User: The target is an Arm DNA-binding domain-containing protein from Bacteroidota.

Target sequence: MLESSFGLTFFLKVPKKPKKMRFIYFRVTVDGIPKETSTKRKWDIERWNQETGRAIGTKEDARSINNFLESLSNKIANAKTDLISNDITVTTERVSSKNKP

Starting minibinder sequence: SSERIRRLLLRALVFKARALVASTMPDSTASAFVRRHLNDEEDEDEEDEEGDGSVTSAQASAIYMGKFEELRSEFYSAVAAAQ

Model: Every structure and effect described here is computed, not measured.

User: Take the binder changes Leu10Asn + Ala12Gly + Asp45Asn + Tyr76Phe. Leu10 packs against target Val28, Val30, Ile33 and Lys35, Ala12 grazes target Leu83, Asp45 holds the target's Pro15–Lys17 loop, and Tyr76 hydrogen-bonds to target Asn86. Is this a better binder than the parent sequence?

Model: No, it is predicted to be far poorer. No reliable pose emerges, so the contacts cannot single out a cause.

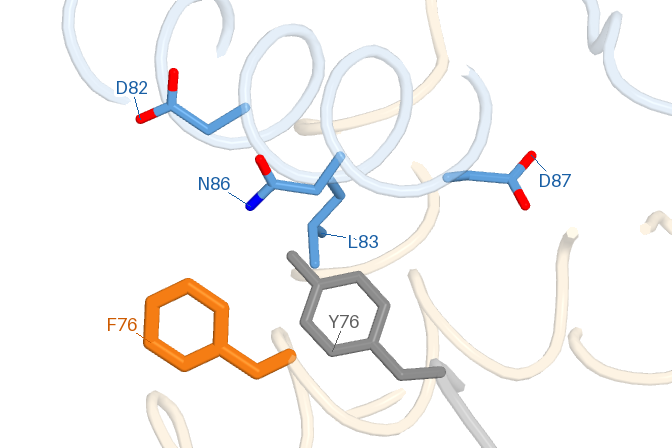
Tyr76Phe overlaid on the parent pose near target Leu83 and Asn86, with the old side chain gray, the new one orange and target residues blue. Throughout, dashed lines are the polar contacts of just the one model drawn; a bond that most other predictions lack is treated as absent in the text.

User: What is the outcome of Leu10Ile + Ala17Ser + Arg18Met + Phe68Leu? Leu10 lies on the target strands around Val30, Ala17 touches target Phe26 and Ile76, Arg18 hydrogen-bonds to target Thr37, and Phe68 skims target Leu83.

Model: A large predicted reduction. Ile10 keeps only target Val30, Met18 cannot make the hydrogen bond, and Leu68 loses touch. Ser17 puts a hydroxyl against the same nonpolar partners, which may be costly, but no change is isolated.

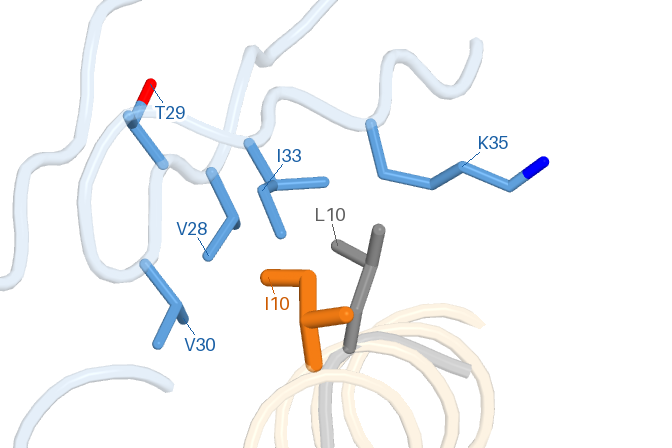
Leu10Ile beside target Val28, Val30, Ile33 and Lys35.

User: Statement: Leu10Ile alone, at that contact with target Val28, Val30, Ile33 and Lys35, would impair recognition. True?

Model: Not true; predicted recognition stays steady. Ile10 covers target Val28, Thr29, Val30, Pro34 and Lys35. A similar hydrophobic side chain apparently serves equally well, so the previous loss probably involves the other changes.

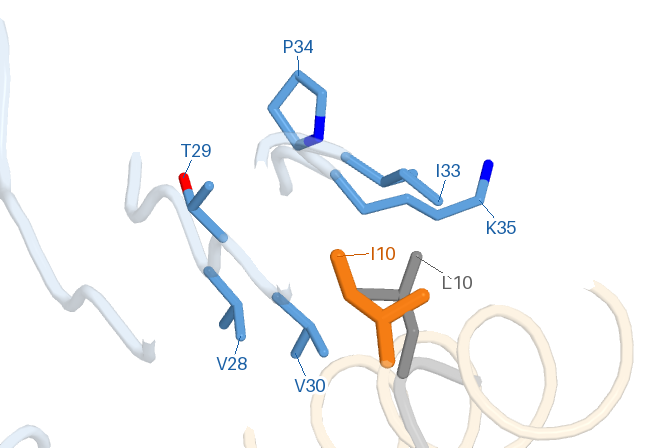
Leu10Ile with target Val28, Thr29, Val30, Pro34 and Lys35.

User: Tell me if Leu13Val + Lys16Leu + Leu20Lys + Glu46Lys compromises binding. Leu13 nestles among target Phe6, Ala79, Lys80 and Leu83. Lys16 touches target Ala79, Leu20 meets target Leu72 and Lys75, and Glu46 bonds to target Tyr25, Ser38 and Lys40.

Model: No, predicted binding is intact. Val13 touches target Phe6 and Ile76, Leu16 adds target Lys75, and Lys20 keeps the old partners, probably through its hydrocarbon stem. Lys46 disengages, but binder Glu47 moves onto target Phe23 and Tyr25, perhaps compensating.

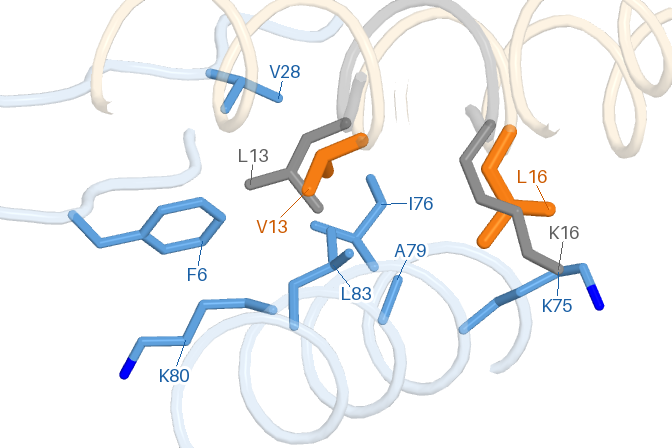
Leu13Val and Lys16Leu near target Phe6, Lys75, Ile76 and Ala79.

User: If Leu9Gln + Leu10Glu + Arg18Gln + Val79Pro were made, would binding suffer? Leu9 rests on target Val30 and Leu83, Leu10 on the strands around target Val30, and Arg18 on target Thr37. Val79 has no stable partner.

Model: No, it is expected to hold steady. Gln9 and Glu10 hydrogen-bond to the backbone of target Leu83 and Asp31, respectively. Gln18 retains the bond to target Thr37, and Pro79 grazes target Arg94. Positions 9 and 10 seem able to trade packing for polar contacts.

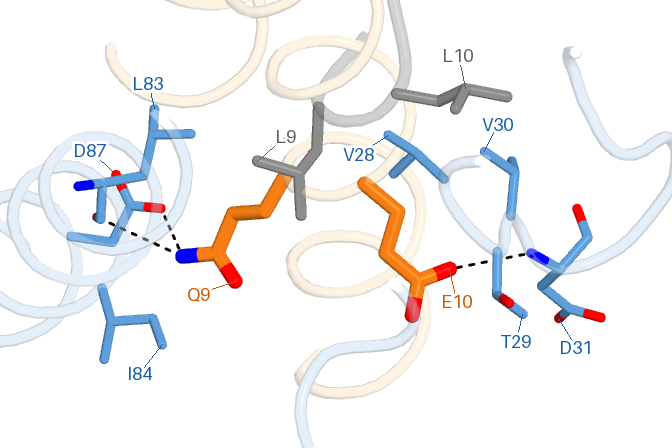
Leu10Glu and Leu9Gln near target Val30, Asp31 and Leu83.

User: Does Leu10Ile + Leu13Asp + Thr24Glu + Glu46Trp beat the parent sequence? Leu10 and Leu13 contact the patch around target Val28 and Phe6, Thr24 hydrogen-bonds to target Arg41, and Glu46 forms a salt bridge with target Lys40.

Model: No, it is a far poorer binder in the prediction, with no dependable pose. Leu10Ile is harmless alone. Burying the charge of Asp13 in a largely nonpolar pocket is a plausible cause, though the changes at 24 and 46 may contribute.

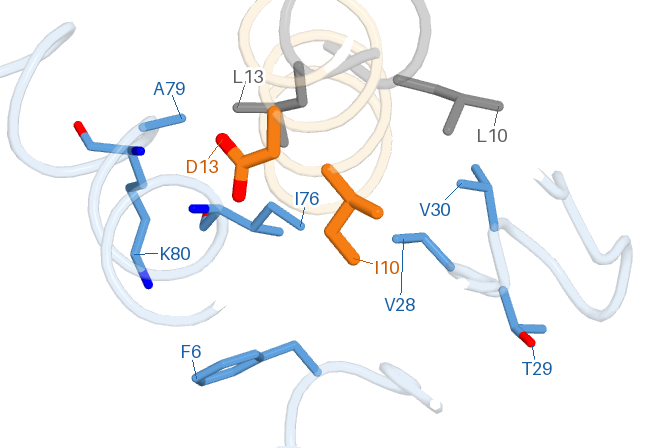
Leu13Asp and Leu10Ile near target Phe6, Val28, Val30 and Ala79.

User: What comes of Leu9Ser + Leu13Glu + Arg18Tyr + Val79Glu? Leu9 and Leu13 share target Leu83, Arg18 bonds to target Thr37, and Val79 has no lasting contact.

Model: A large reduction in predicted binding, and the model cannot place the binder with confidence. The other positions have tolerated substitutions, so suspicion again falls on a charge at 13, without proof.

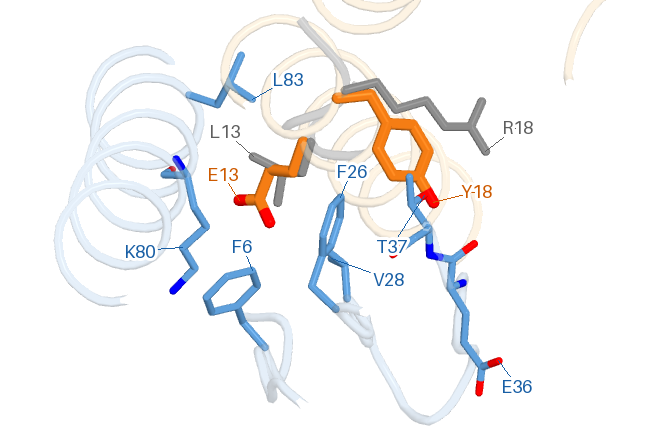
Leu13Glu and Arg18Tyr overlaid on the parent pose near target Phe6, Thr37 and Leu83.

User: Statement: Arg18Thr, replacing a residue that packs against and hydrogen-bonds to target Thr37, would impair recognition. True?

Model: Not true; modelled recognition is about the same. The shorter Thr18 only brushes target Phe26 and Thr37, suggesting that the hydrogen bond is dispensable.

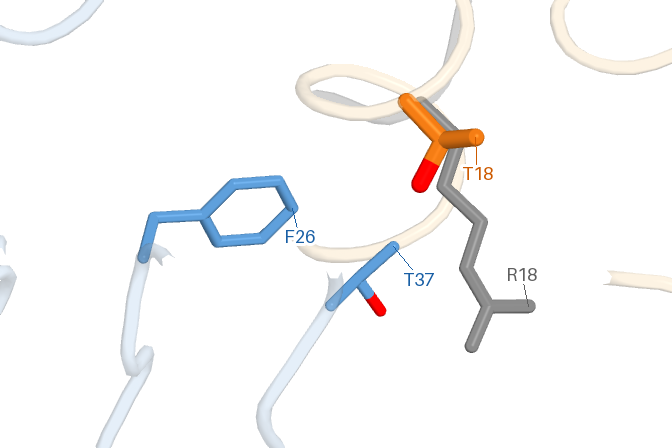
Arg18Thr beside target Phe26 and Thr37.

User: Tell me if Glu46Lys alone compromises binding. Glu46, in the binder's acidic loop, touches target Phe23, hydrogen-bonds to target Tyr25 and Ser38, and pairs with target Lys40.

Model: No, binding is predicted to stay intact. Lys46 has no stable partner, and binder Glu47 again takes over target Phe23 and Tyr25. A loop rich in acidic residues can probably shift to supply a substitute.

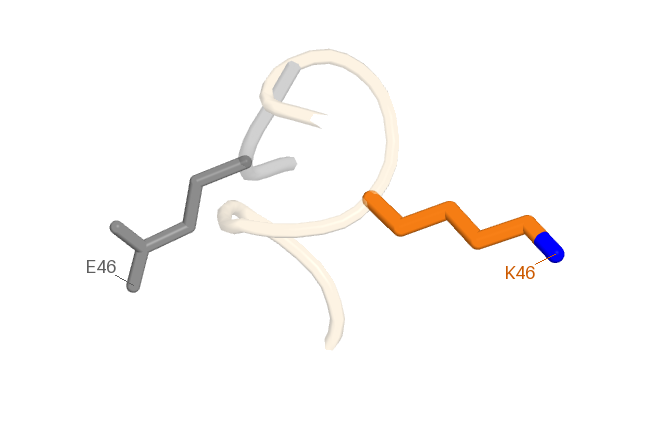
Glu46Lys with the parent binder overlaid on the new pose, and no target residue near enough to draw.

User: Would binding suffer with Ala17Leu + Phe33His + Tyr76Ser + Gln83Val? Ala17 faces target Phe26 and Ile76, Phe33 lies on target Thr37 and Lys40, and Tyr76 meets target Leu83 and Asn86. Gln83 has no steady partner.

Model: No, the prediction holds steady. Leu17 also reaches target Leu72, and His33 stays on target Lys40 while hydrogen-bonding to the backbone of target Ser38. Ser76 loses contact, and Val83 skims target Arg94. Position 17 evidently has room for more bulk, and Tyr76 looks replaceable, though gains and losses could be cancelling.

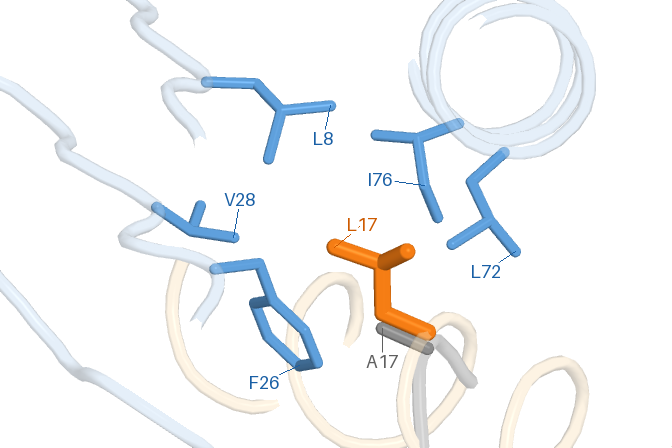
Ala17Leu among target Phe26, Leu72 and Ile76.

User: Asp45 packs against target Pro15 and Lys16 and hydrogen-bonds to the backbone of target Lys16 and Lys17. Does Asp45Lys make a better binder?

Model: No, it is predicted to be on par with the parent sequence. Lys45 lets go and neighboring loop contacts rearrange, with binder Glu47 gaining a backbone hydrogen bond to target Lys40. The original contacts probably contribute little.

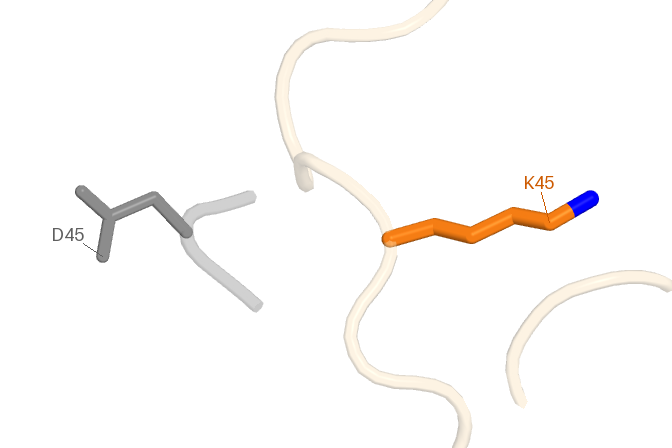
Asp45Lys with the parent binder overlaid on the new pose, and no target residue within drawing range.

User: What is the outcome of Leu13Trp + Val21Trp + Phe33Glu + Phe75Val? Leu13 occupies the pocket by target Phe6, Val21 touches target Phe26, Thr39 and Leu72, Phe33 meets target Thr37 and Lys40, and Phe75 rests on target Leu83.

Model: A large predicted reduction. Both tryptophans gain partners and bond to the target backbone, Trp13 at Ile76 and Trp21 at Thr39. Glu33 forms a salt bridge with target Lys40, and Val75 touches target Ile88. Yet the pose shifts, and binder Leu9 and Leu20 lose target Val30 and Leu72, respectively. The bulky rings may push the first helix out of place.

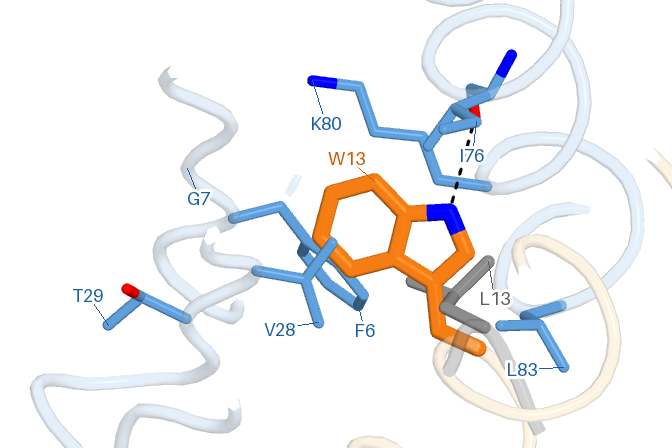
Leu13Trp among target Phe6, Val28, Ile76, Lys80 and Leu83.

User: Statement: Glu46Asp, shortening the side chain that meets target Phe23, Tyr25, Ser38 and Lys40, would impair recognition. True?

Model: Not true; predicted recognition stays steady. Asp46 keeps the salt bridge to target Lys40 and the hydrogen bond to target Ser38, and packs against target Phe23 and Tyr25. The loop seems to accommodate either length.

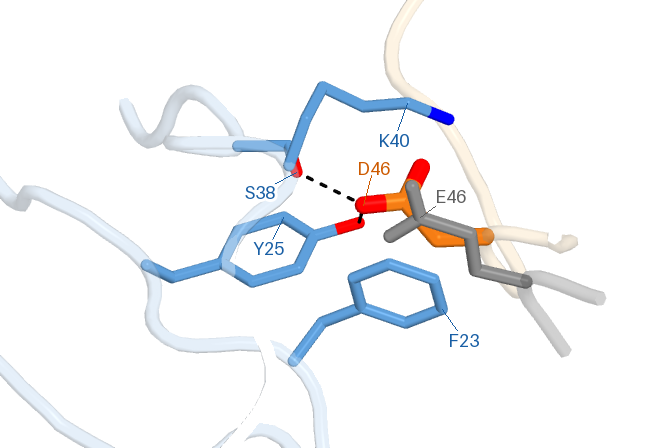
Glu46Asp with target Phe23, Tyr25, Ser38 and Lys40.

User: Tell me if Ala17Gly compromises binding. The alanine's methyl group sits against target Phe26 and Ile76.

Model: It doesn't; it strengthens predicted binding, and this design becomes the parent sequence. Gly17 makes only glancing contact with target Phe26, Leu72 and Ile76, which does not explain the gain. Glycine usually destabilizes helices, and simple crowding is doubtful because a design with Leu17 holds steady.

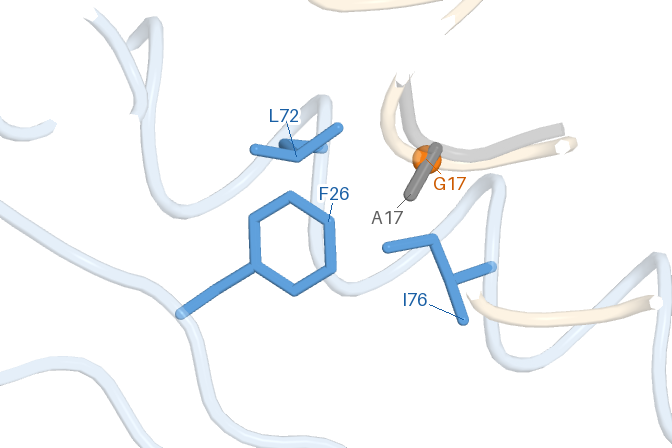
Ala17Gly near target Phe26, Leu72 and Ile76.

User: If Leu9Gln + Leu13Arg + Val14Ala + Glu47Trp were made on that parent, would binding suffer? Leu9 touches target Val30 and Leu83, and Leu13 target Phe6, Val28, Ala79 and Lys80. Val14 meets target Val28 and Lys35, while Glu47 bonds to target Lys19 and Lys40.

Model: Yes, predicted binding suffers badly, and no trustworthy pose remains. Gln9 is tolerated in an earlier design. Arg13 fits the inference that this pocket rejects charge of either sign, although Ala14 and Trp47 could share responsibility.

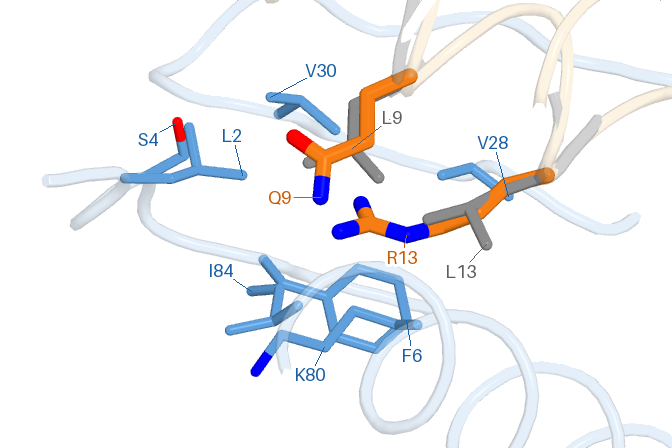
Leu13Arg and Leu9Gln overlaid on the parent pose near target Phe6, Val28, Val30 and Lys80.

User: Is Lys16Tyr + Phe33Tyr + Tyr64Leu + Glu69Arg better than the parent sequence? Lys16 touches target Ala79 and Phe33 target Lys40, while Tyr64 and Glu69 have no regular target contact.

Model: Yes, it is the better binder in the prediction and becomes the parent sequence. Tyr16 spreads across target Lys75, Ile76 and Ala79. Tyr33 keeps target Lys40 and hydrogen-bonds to the backbone of target Ser38, while Leu64 and Arg69 stay off the interface. The tyrosines plausibly help, but neither is isolated, and Leu16 and His33 make similar contacts in designs that show no gain.

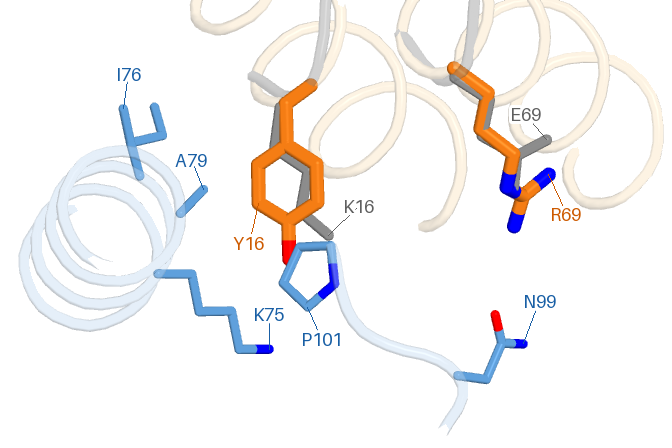
Lys16Tyr and Glu69Arg with target Lys75, Ile76, Ala79, Asn99 and Pro101.

User: What is the outcome of Asp45Tyr? Asp45 now lies against target Pro15 and Lys16, hydrogen-bonding to the latter's backbone.

Model: No meaningful shift is predicted. Tyr45 finds no stable partner, and binder Asp40 and Asp43 lose their bonds to target Lys35 and Lys13, respectively. These loop contacts again appear expendable.

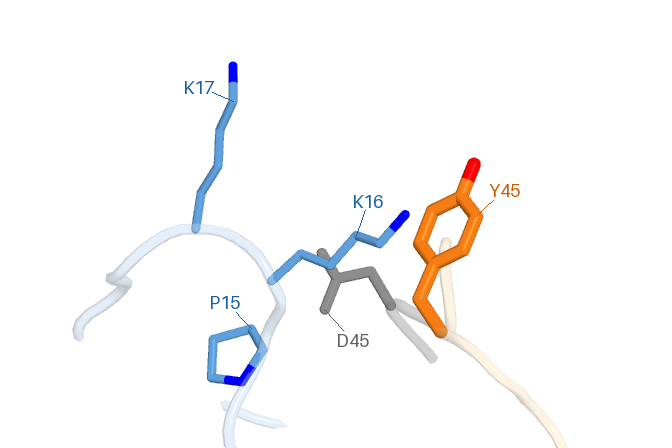
Asp45Tyr near target Pro15, Lys16 and Lys17.

User: Which design is best overall, and what does this target want?

Model: The best carries Lys16Tyr + Ala17Gly + Phe33Tyr + Tyr64Leu + Glu69Arg. It is predicted to bind far better than the start, with a confidently modelled interface.

Final sequence: SSERIRRLLLRALVFYGRALVASTMPDSTASAYVRRHLNDEEDEDEEDEEGDGSVTSAQASAILMGKFRELRSEFYSAVAAAQ

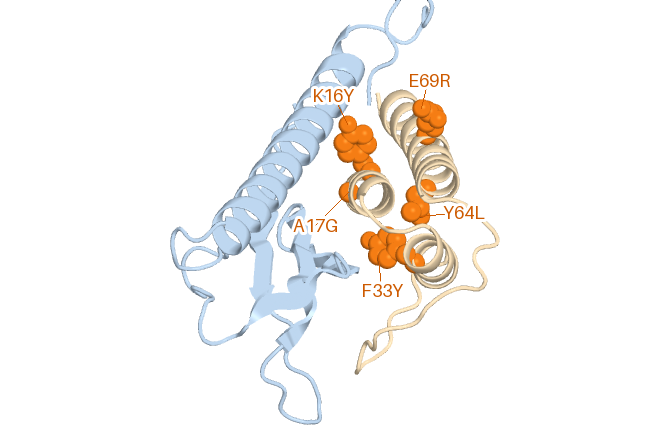
The final complex, with the target pale blue, the binder pale orange and side chains that differ from the start as orange spheres.

The predictions favor a first helix that lays moderately sized hydrophobic side chains, at binder positions 10, 13, 14, 20 and 21, between the target's strands and its Leu72–Leu83 helical face. Position 13 looks the most demanding: leucine fits, and valine is tolerated alongside other changes. Positions 9, 10, 18 and 20 can accept some polar replacements.

Glycine is favored at 17, the only gain traced to a single change. Tyrosines at 16 and 33 are favored as part of a group, the first covering the target helix and the second bonding to the backbone of target Ser38. The binder's third helix covers target Leu83 with Arg72, Phe75 and Tyr76. Its acidic loop complements the target's lysines, but neither Asp45 nor Glu46 is individually required.

The predictions argue against charge at 13, and against tryptophans at 13 and 21 together, although those changes always come with others. Extra contacts are no guarantee of better predicted binding, especially when the pose shifts.